The target was a LytTR family DNA-binding domain-containing protein from Lunatimonas.

Target sequence: MKAESHIVLTQGNVYRRFFFNDLIFVKVTGYVLTCWLEGGEKYSLCRSLKCFKKSLPSEFIQINRSEIIHFEKILKFNKKSRVITLADQSKHKVSVRQIPVVLEAFRTKSYFA

Starting minibinder sequence: GEQEELSFESEFRFLMAALEILKERGDEEAYEELMREAERIRERKEEAEEDEDDETYDEMDALFDKAEERMSDDEWLEALERFLRSQ

In silico complex, binder last:
């Protein structure tokens, strides 16, 4: 059994497929969850972050109360400033609560020199 | 193992590790100022046993930013390492 490579979201009469490798990060503002995709495309829906997180594979980690990122798209993490830079050059602040989660992801899912 | 986010109490202990470093270097004024803010946040957390967790979440992050601004990179790394060892 392999993890799925995508999720299909339903909004009204439309099915929308998202490949996980194209998903850079997700952010909730109010009740609107926005997916940020490779190539600059964005897709918004009414969904809680908690509910949406359940549909994501382990490559995705929550870094604060409103954002989930694709770990393999992290270019840089500054542990002091708590700032992550993603492959699209966007910058995201990690909440203190999530520091151990981010550090463990680096420890277990990265190749260090 | 799967790593979980910090509880409020664990987060508070992390902050204490950082403040202890300030105290060890002799910066009693910074230590006292930040300690007072930390205690006020803890009091609000204890009084807000319902859906006010978001406010203490933000307040703790802001207080960590204040502490980090007063510390060198090496001091901050030491605080982080002390906290992780205490887990």
């Amino acid at each position: 059994m392999k993890a799925e490579s995508h999720i299909v979201l339903t909004q009204g009469n439309v099915y929308r497929r998202f490949f996980f490798n194209d998903l850079i990060f997700v952010k909730v503002t109010g009740y609107v969850l926005t997916c940020w995709l490779e190539g600059g495309e964005k897709y918004s829906l009414c969904r809680s972050l908690k509910c949406f997180k359940k549909s994501l594979p382990s490559e995705f980690i929550q870094i604060n109360r409103s954002e989930i990122i694709h770990f393999e798209k992290i270019l840089k993490f500054n542990k002091k400033s708590r700032v992550i830079t993603l492959a699209d050059q966007s910058k995201h602040k990690v909440s203190v609560r999530q520091i151990p989660v981010v550090l463990e992801a680096f420890r277990t899912k990265s190749y260090f020199a | 193992g799967e790593q979980e986010e910090l509880s409020f109490e664990s987060e508070f202990r992390f902050l204490m590790a950082a403040l202890e470093i300030l105290k060890e270097r002799g910066d009693e004024e910074a230590y006292e100022e930040l300690m007072r803010e930390a205690e006020r946040i803890r009091e609000r957390k204890e009084e807000a046993e319902e859906d006010e967790d978001d406010e203490t979440y933000d307040e703790m992050d802001a207080l960590f930013d204040k502490a980090e601004e007063r510390m060198s990179d090496d001091e901050w790394l030491e605080a982080l390492e002390r906290f992780l060892r205490s887990q």

All structures and binding effects described here were computed rather than measured.

## Variant 1

The starting binder, the first template, received Asp54Gly and Asp73His. Asp54 in helix 3 grazed target Arg65, while Asp73 in helix 4 formed a salt bridge with target Lys80. Predicted binding was far weaker, and no reliable pose emerged. Losing the charge pair was a plausible cause, although glycine could also have loosened helix 3.

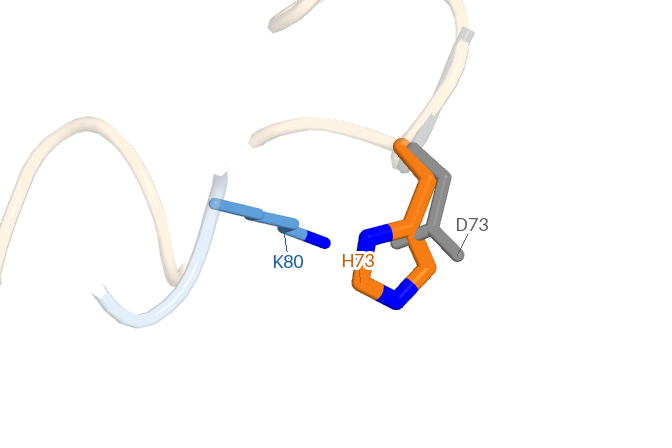
Asp73His overlaid on the template pose near target Lys80, with the old side chain gray, the new one orange and target residues blue. The close-ups each come from a single predicted structure, whose polar contacts are dashed; the discussion ignores those that don't recur across predictions.

## Variant 2

Phe14Leu changed a helix 1 residue that rested against target Val96, and Leu80His a helix 4 residue that brushed target Lys79. The variant was predicted to bind much worse. Leu14 scarcely reached target Val96, and His80 made no lasting contact. Leucine may have been too small to cover the valine, though the polar histidine could share the blame.

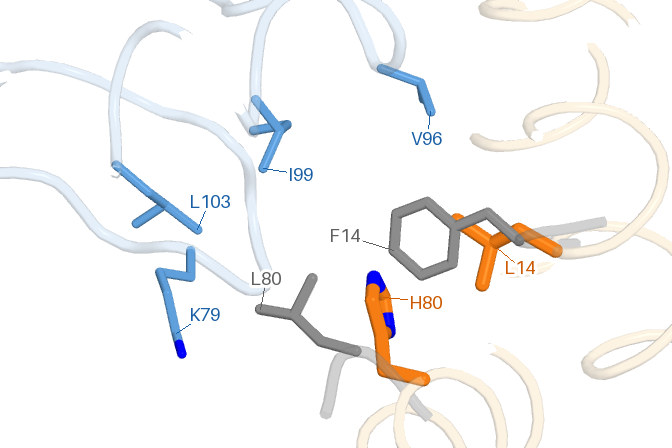
Phe14Leu and Leu80His with target Lys79, Val96, Ile99 and Leu103.

## Variant 3

Asp61Gln was paired with Ser72Arg. Asp61 in helix 3 lay against target Ser95 and hydrogen-bonded to the backbone of target Val96; loop residue Ser72 skimmed target Lys80. Predicted binding became far weaker, with no dependable placement. A backbone hydrogen bond demands precise geometry, which the longer glutamine may have missed.

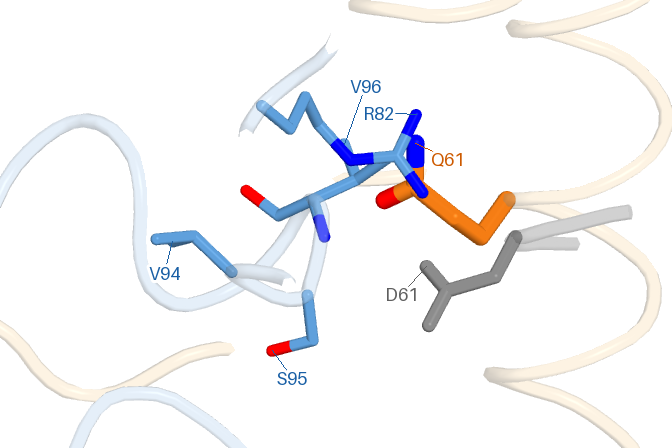
Asp61Gln overlaid on the template pose beside target Arg82, Ser95 and Val96.

## Variant 4

The edits were Glu11Val and Tyr57Leu. Glu11 in helix 1 touched target Val96 and paired with target Arg97. Tyr57 in helix 3 contacted target Arg65, Ser95 and Arg97, hydrogen-bonding to the serine. This combination was predicted to bind far worse and had no convincing pose. Removing both polar groups around the arginine may have left its charge poorly accommodated.

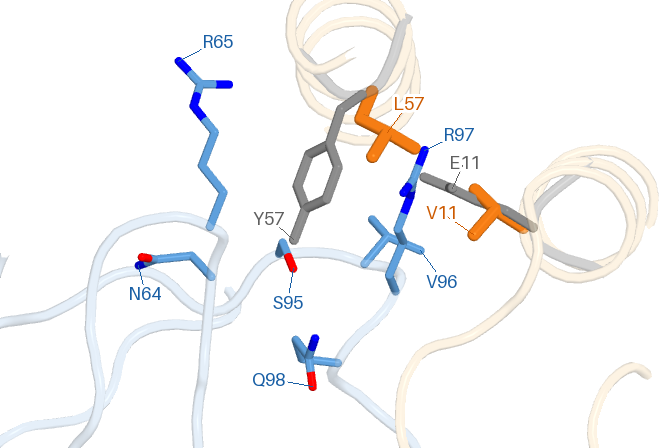
Glu11Val and Tyr57Leu overlaid on the template pose near target Arg65, Ser95, Val96 and Arg97.

## Variant 5

Phe64Leu altered a helix 3 residue packed against target Val96, while Ser72Arg again replaced the serine near target Lys80. Predicted binding was much weaker, and the pose was uncertain. Leucine may have covered the valine less well, or arginine may have repelled the lysine; neither edit was tested alone.

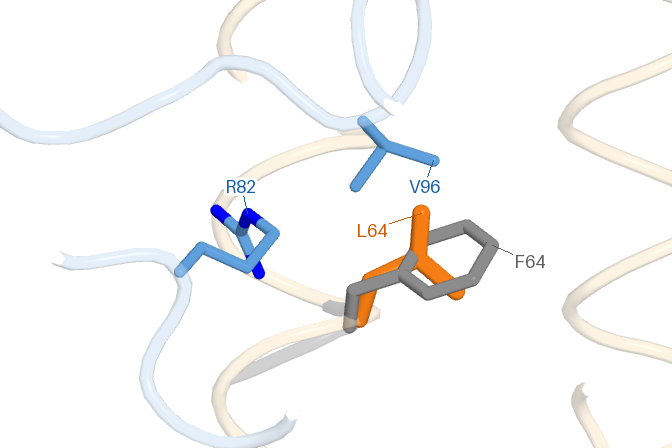
Phe64Leu overlaid on the template pose with target Arg82 and Val96.

## Variant 6

Glu4Ile accompanied Asp65Leu. Glu4 in the N-terminal loop lightly touched target Pro100 and Val101, whereas Asp65 in helix 3 formed salt bridges with target Arg82 and Lys93. The binder was predicted to bind far worse and could not be placed reliably. Leucine's inability to pair with those basic residues was the likelier cause.

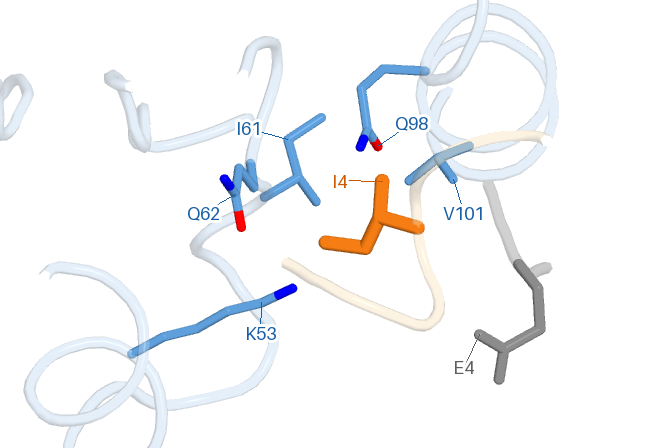
Glu4Ile overlaid on the template pose near target Gln62, Gln98 and Val101.

## Variant 7

Leu6Glu was combined with Asp65Ser, again replacing the partner of target Arg82 and Lys93. Loop residue Leu6 nestled against target Val96, Arg97 and Pro100, its backbone hydrogen-bonded to the arginine's. Predicted binding was far weaker, without a credible pose. The edits probably put charge into a nonpolar patch while removing it where it was useful.

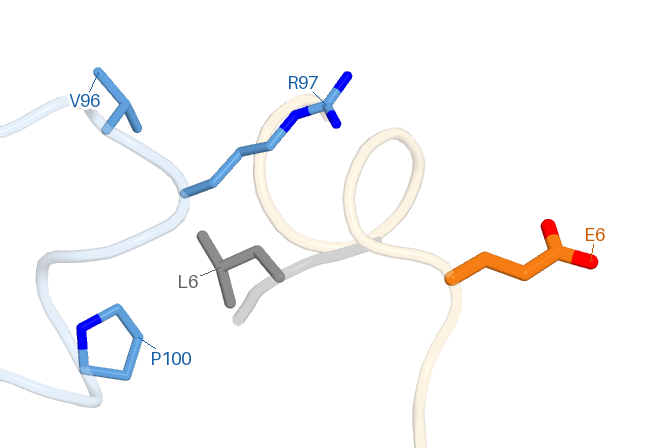
Leu6Glu overlaid on the template pose against target Val96, Arg97 and Pro100.

## Variant 8

Trp76Phe and Leu77Glu changed neighbors in helix 4. Trp76 leaned on target Lys80, and Leu77 grazed target Lys79. Predicted binding was stronger, and this variant became the template. Phe76 packed against both lysines, and Glu77 formed a salt bridge with target Lys79. Elsewhere, binder Glu5 replaced Glu11 as the charge partner of target Arg97. The pair probably suited lysine's dual character, with a ring for its hydrocarbon stem and an acid for its charged tip.

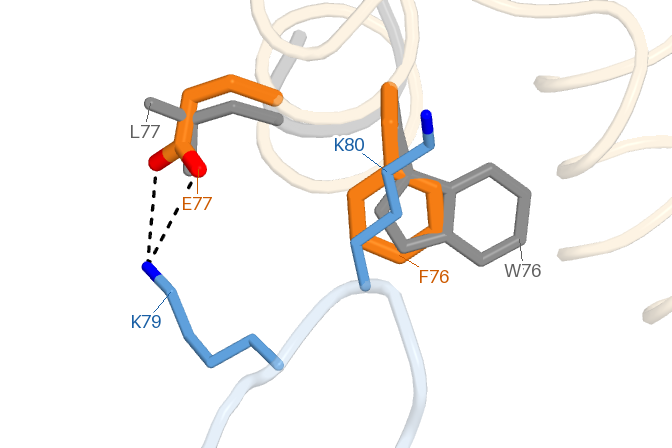
Trp76Phe and Leu77Glu with target Lys79 and Lys80.

## Variant 9

The new template received Asp54Ile and Asp73Trp. Asp54 brushed target Arg65 and Arg97, and Asp73 paired with target Lys80. The result was predicted to bind much worse. It adopted a different pose, with Trp73 against target Lys80 and Ile54 making no persistent contact. Packing apparently could not replace the salt bridge, although position 54 had changed too.

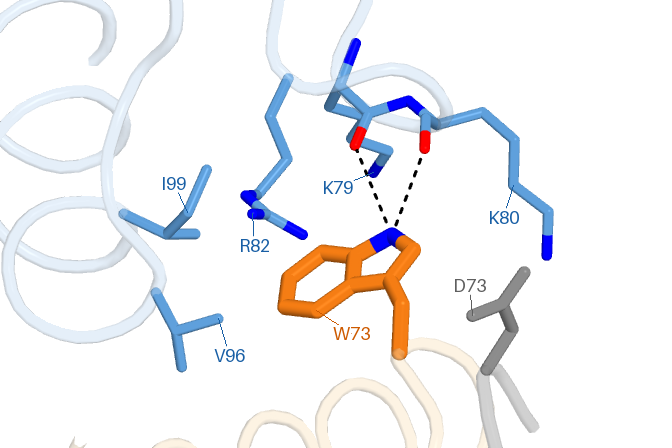
Asp73Trp near target Lys79, Lys80 and Arg82, with the old binder overlaid on the new pose.

## Variant 10

Glu68Asp shortened a helix 3 residue lying against target Lys80, and Phe76Trp reverted the ring that contacted target Lys79 and Lys80. Predicted binding was far weaker, with no trustworthy pose. Because the starting design had accommodated tryptophan, suspicion fell on aspartate, which offers less packing surface and favors helices less than glutamate does.

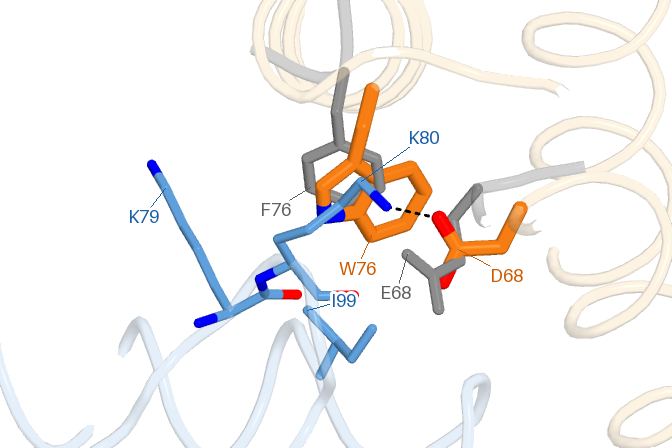
Glu68Asp and Phe76Trp with target Lys79, Lys80 and Ile99.

## Variant 11

Glu11Ile and Leu80Ala replaced residues that rested on target Val96 and Lys79, respectively. This variant was predicted to bind worse. Ile11 touched target Val96 and Arg97, but binder Phe14 lost its packing on the valine. Ala80 made no steady contact, and binder Phe76 and Glu77 disengaged from target Lys79. Leu80 may therefore have helped to position helix 4.

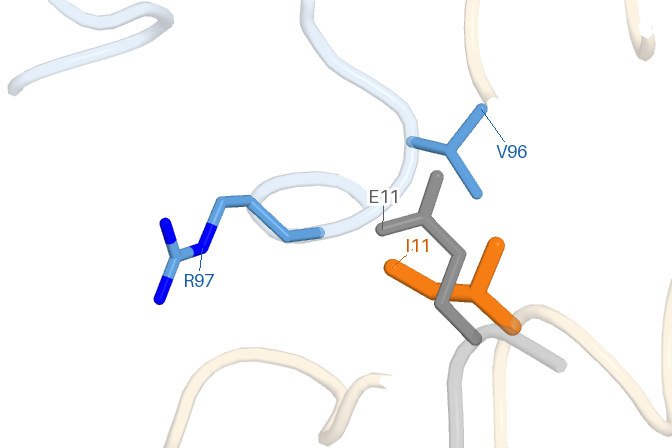
Glu11Ile with target Val96 and Arg97.

## Variant 12

Asp65Ile replaced the acid bridging target Arg82 and Lys93, and Phe76Arg the ring against target Lys79 and Lys80. Much weaker binding was predicted, and no pose was reliable. Both edits made the binder more positive opposite a basic surface, which probably worked against association.

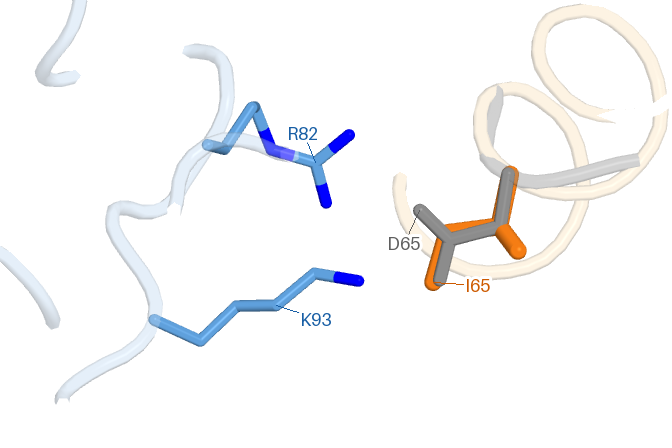
Asp65Ile overlaid on the template pose with target Arg82 and Lys93.

## Variant 13

Glu2Met came with Glu68Arg. Loop residue Glu2 skimmed target Glu104, while Glu68 lay against target Lys80. The variant was predicted to bind far worse. The pose shifted, Met2 only grazed target Val101, and Arg68 found no stable partner. Repulsion between the new arginine and the target's lysine was a reasonable explanation.

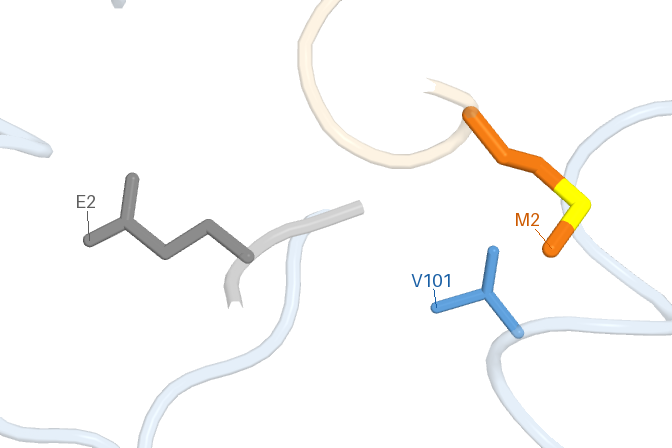
Glu2Met near target Val101, with the old binder overlaid on the new pose.

## Variant 14

Asp54Gln and Tyr57Gln both lay in helix 3. Asp54 had marginal contact with target Arg65 and Arg97, and Tyr57 packed against the latter. Predicted binding was essentially unchanged, so the template was retained. Gln54 leaned on target Arg65 and Gln57 on target Arg97, which now paired with binder Glu11 and Asp53 instead of Glu5. An aromatic ring at position 57 thus seemed dispensable in this setting.

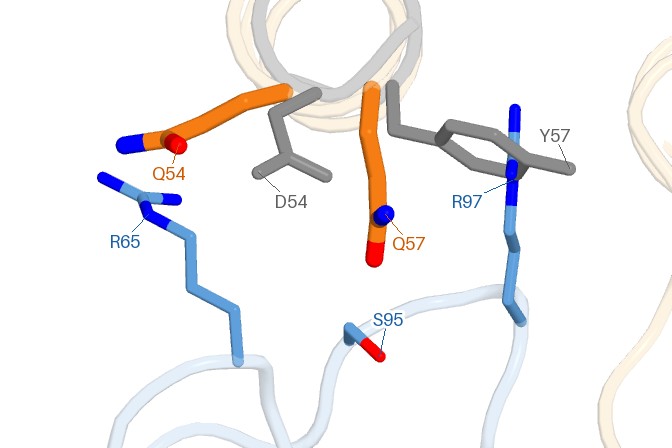
Asp54Gln and Tyr57Gln with target Arg65, Ser95 and Arg97.

## Variant 15

Glu50Gly changed a loop residue without lasting target contact, and Glu68Val the residue resting on target Lys80. The variant was predicted to bind better and became the template. Val68 preserved that packing, while new salt bridges joined binder Glu52 to target Arg97 and binder Asp61 to target Arg82. Position 68 may have needed nonpolar surface more than charge, though glycine could also have let the loop settle differently.

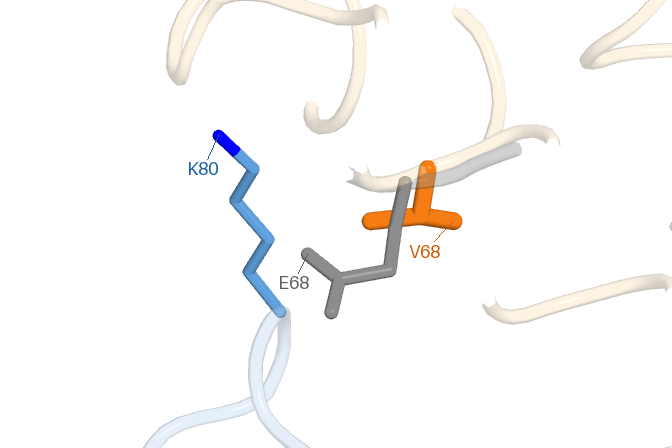
Glu68Val with target Lys80.

## Variant 16

Glu11Val returned, now with Leu22Ile, also in helix 1. Glu11 touched target Val96 and formed a salt bridge with target Arg97; Leu22 had no regular target contact. Predicted binding was stronger, and both edits entered the template. Val11 packed against target Val96 and Arg97, and the arginine gained hydrogen bonds from binder Tyr57 and the Leu6 backbone.

Valine may have fitted the nonpolar patch while freeing the arginine for other partners, although Ile22 could have contributed indirectly. The losses in variants 4 and 11 might then have reflected their companion edits or earlier templates.

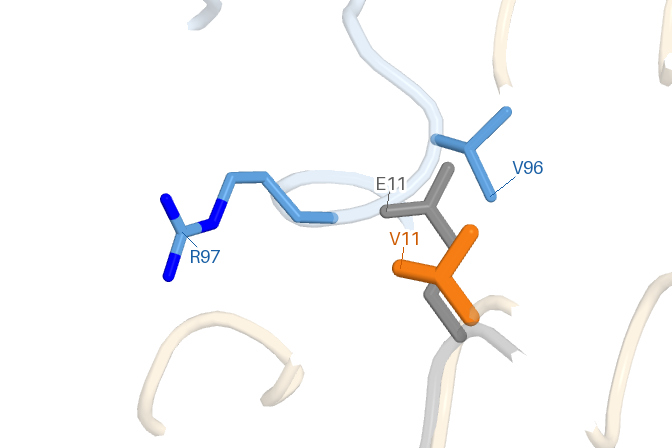
Glu11Val with target Val96 and Arg97.

## Variant 17

Glu5Trp was paired with Leu80Tyr. Loop residue Glu5 formed a salt bridge with target Arg97 and a hydrogen bond with target Gln98; Leu80 brushed target Lys79 and Leu103. Predicted binding was weaker. Trp5 contacted target Gln62, Arg97 and Gln98, keeping the hydrogen bond, and Tyr80 met target Leu103. The added packing apparently did not repay the loss of the salt bridge and of binder Tyr57's hydrogen bond to the arginine.

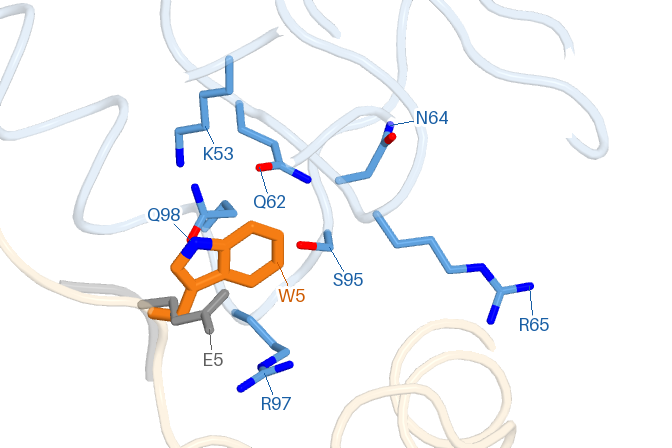
Glu5Trp with target Gln62, Arg97 and Gln98.

## Variant 18

The edits were Asp61Pro and Phe76Leu. Asp61 engaged target Arg82, Ser95 and the Val96 backbone, while Phe76 covered target Lys79 and Lys80. The variant was predicted to bind far worse and lacked a dependable pose. Proline removed the carboxylate and probably distorted helix 3, although leucine's share was not isolated.

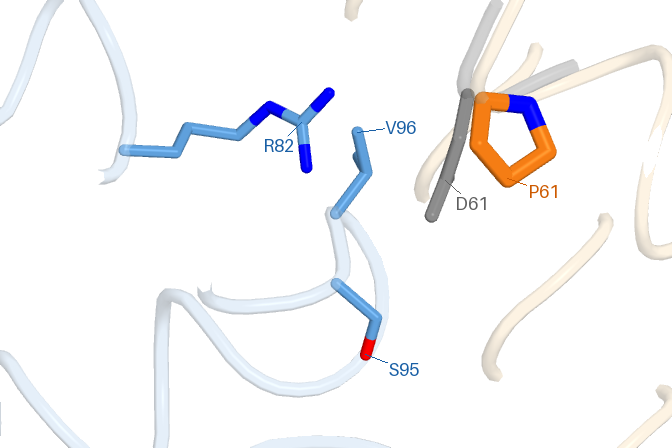
Asp61Pro overlaid on the template pose with target Arg82, Ser95 and Val96.

## The resulting design

Variant 16 was the best overall and was predicted to bind far better than the starting design. It carried Glu11Val, Leu22Ile, Glu50Gly, Glu68Val, Trp76Phe and Leu77Glu.

Final sequence: GEQEELSFESVFRFLMAALEIIKERGDEEAYEELMREAERIRERKEEAEGDEDDETYDEMDALFDKAVERMSDDEFEEALERFLRSQ

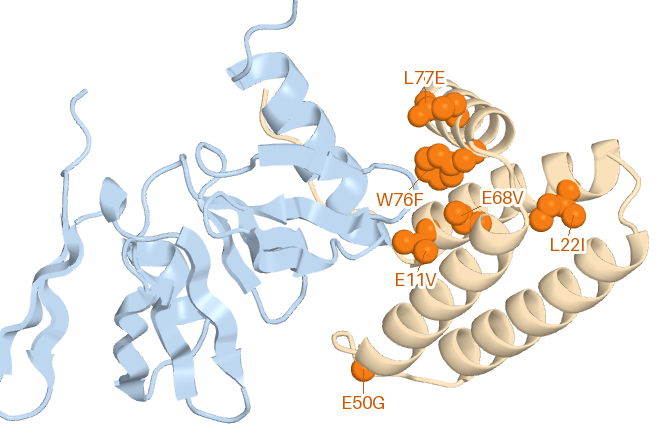
The final complex, with the target pale blue, the binder pale orange and side chains that differ from the start as orange spheres.

The predictions favored nonpolar cover for target Val96 and Pro100, surrounded by acids facing the target's basic residues. Binder Leu6, Val11, Phe14 and Phe64 supplied the cover, and Asp61 bonded to both the valine's backbone and target Arg82. Among the binder's other acids, Glu5 paired with target Arg97, Asp58 with target Arg65, and Asp65 with target Arg82 and Lys93. Target Lys79 and Lys80 were best served by packing from binder Val68 and Phe76 together with charge from Asp73 and Glu77. Binder position 57 accommodated tyrosine or glutamine, both able to pack and hydrogen-bond.

Because edits came in pairs, rules for single positions remained inferences. The predictions nevertheless disfavored removing the binder's acids at positions 5, 61, 65 and 73, shrinking Phe14 or Phe64, charging position 6, replacing Leu80, putting proline in helix 3, or placing arginine opposite the target's lysines.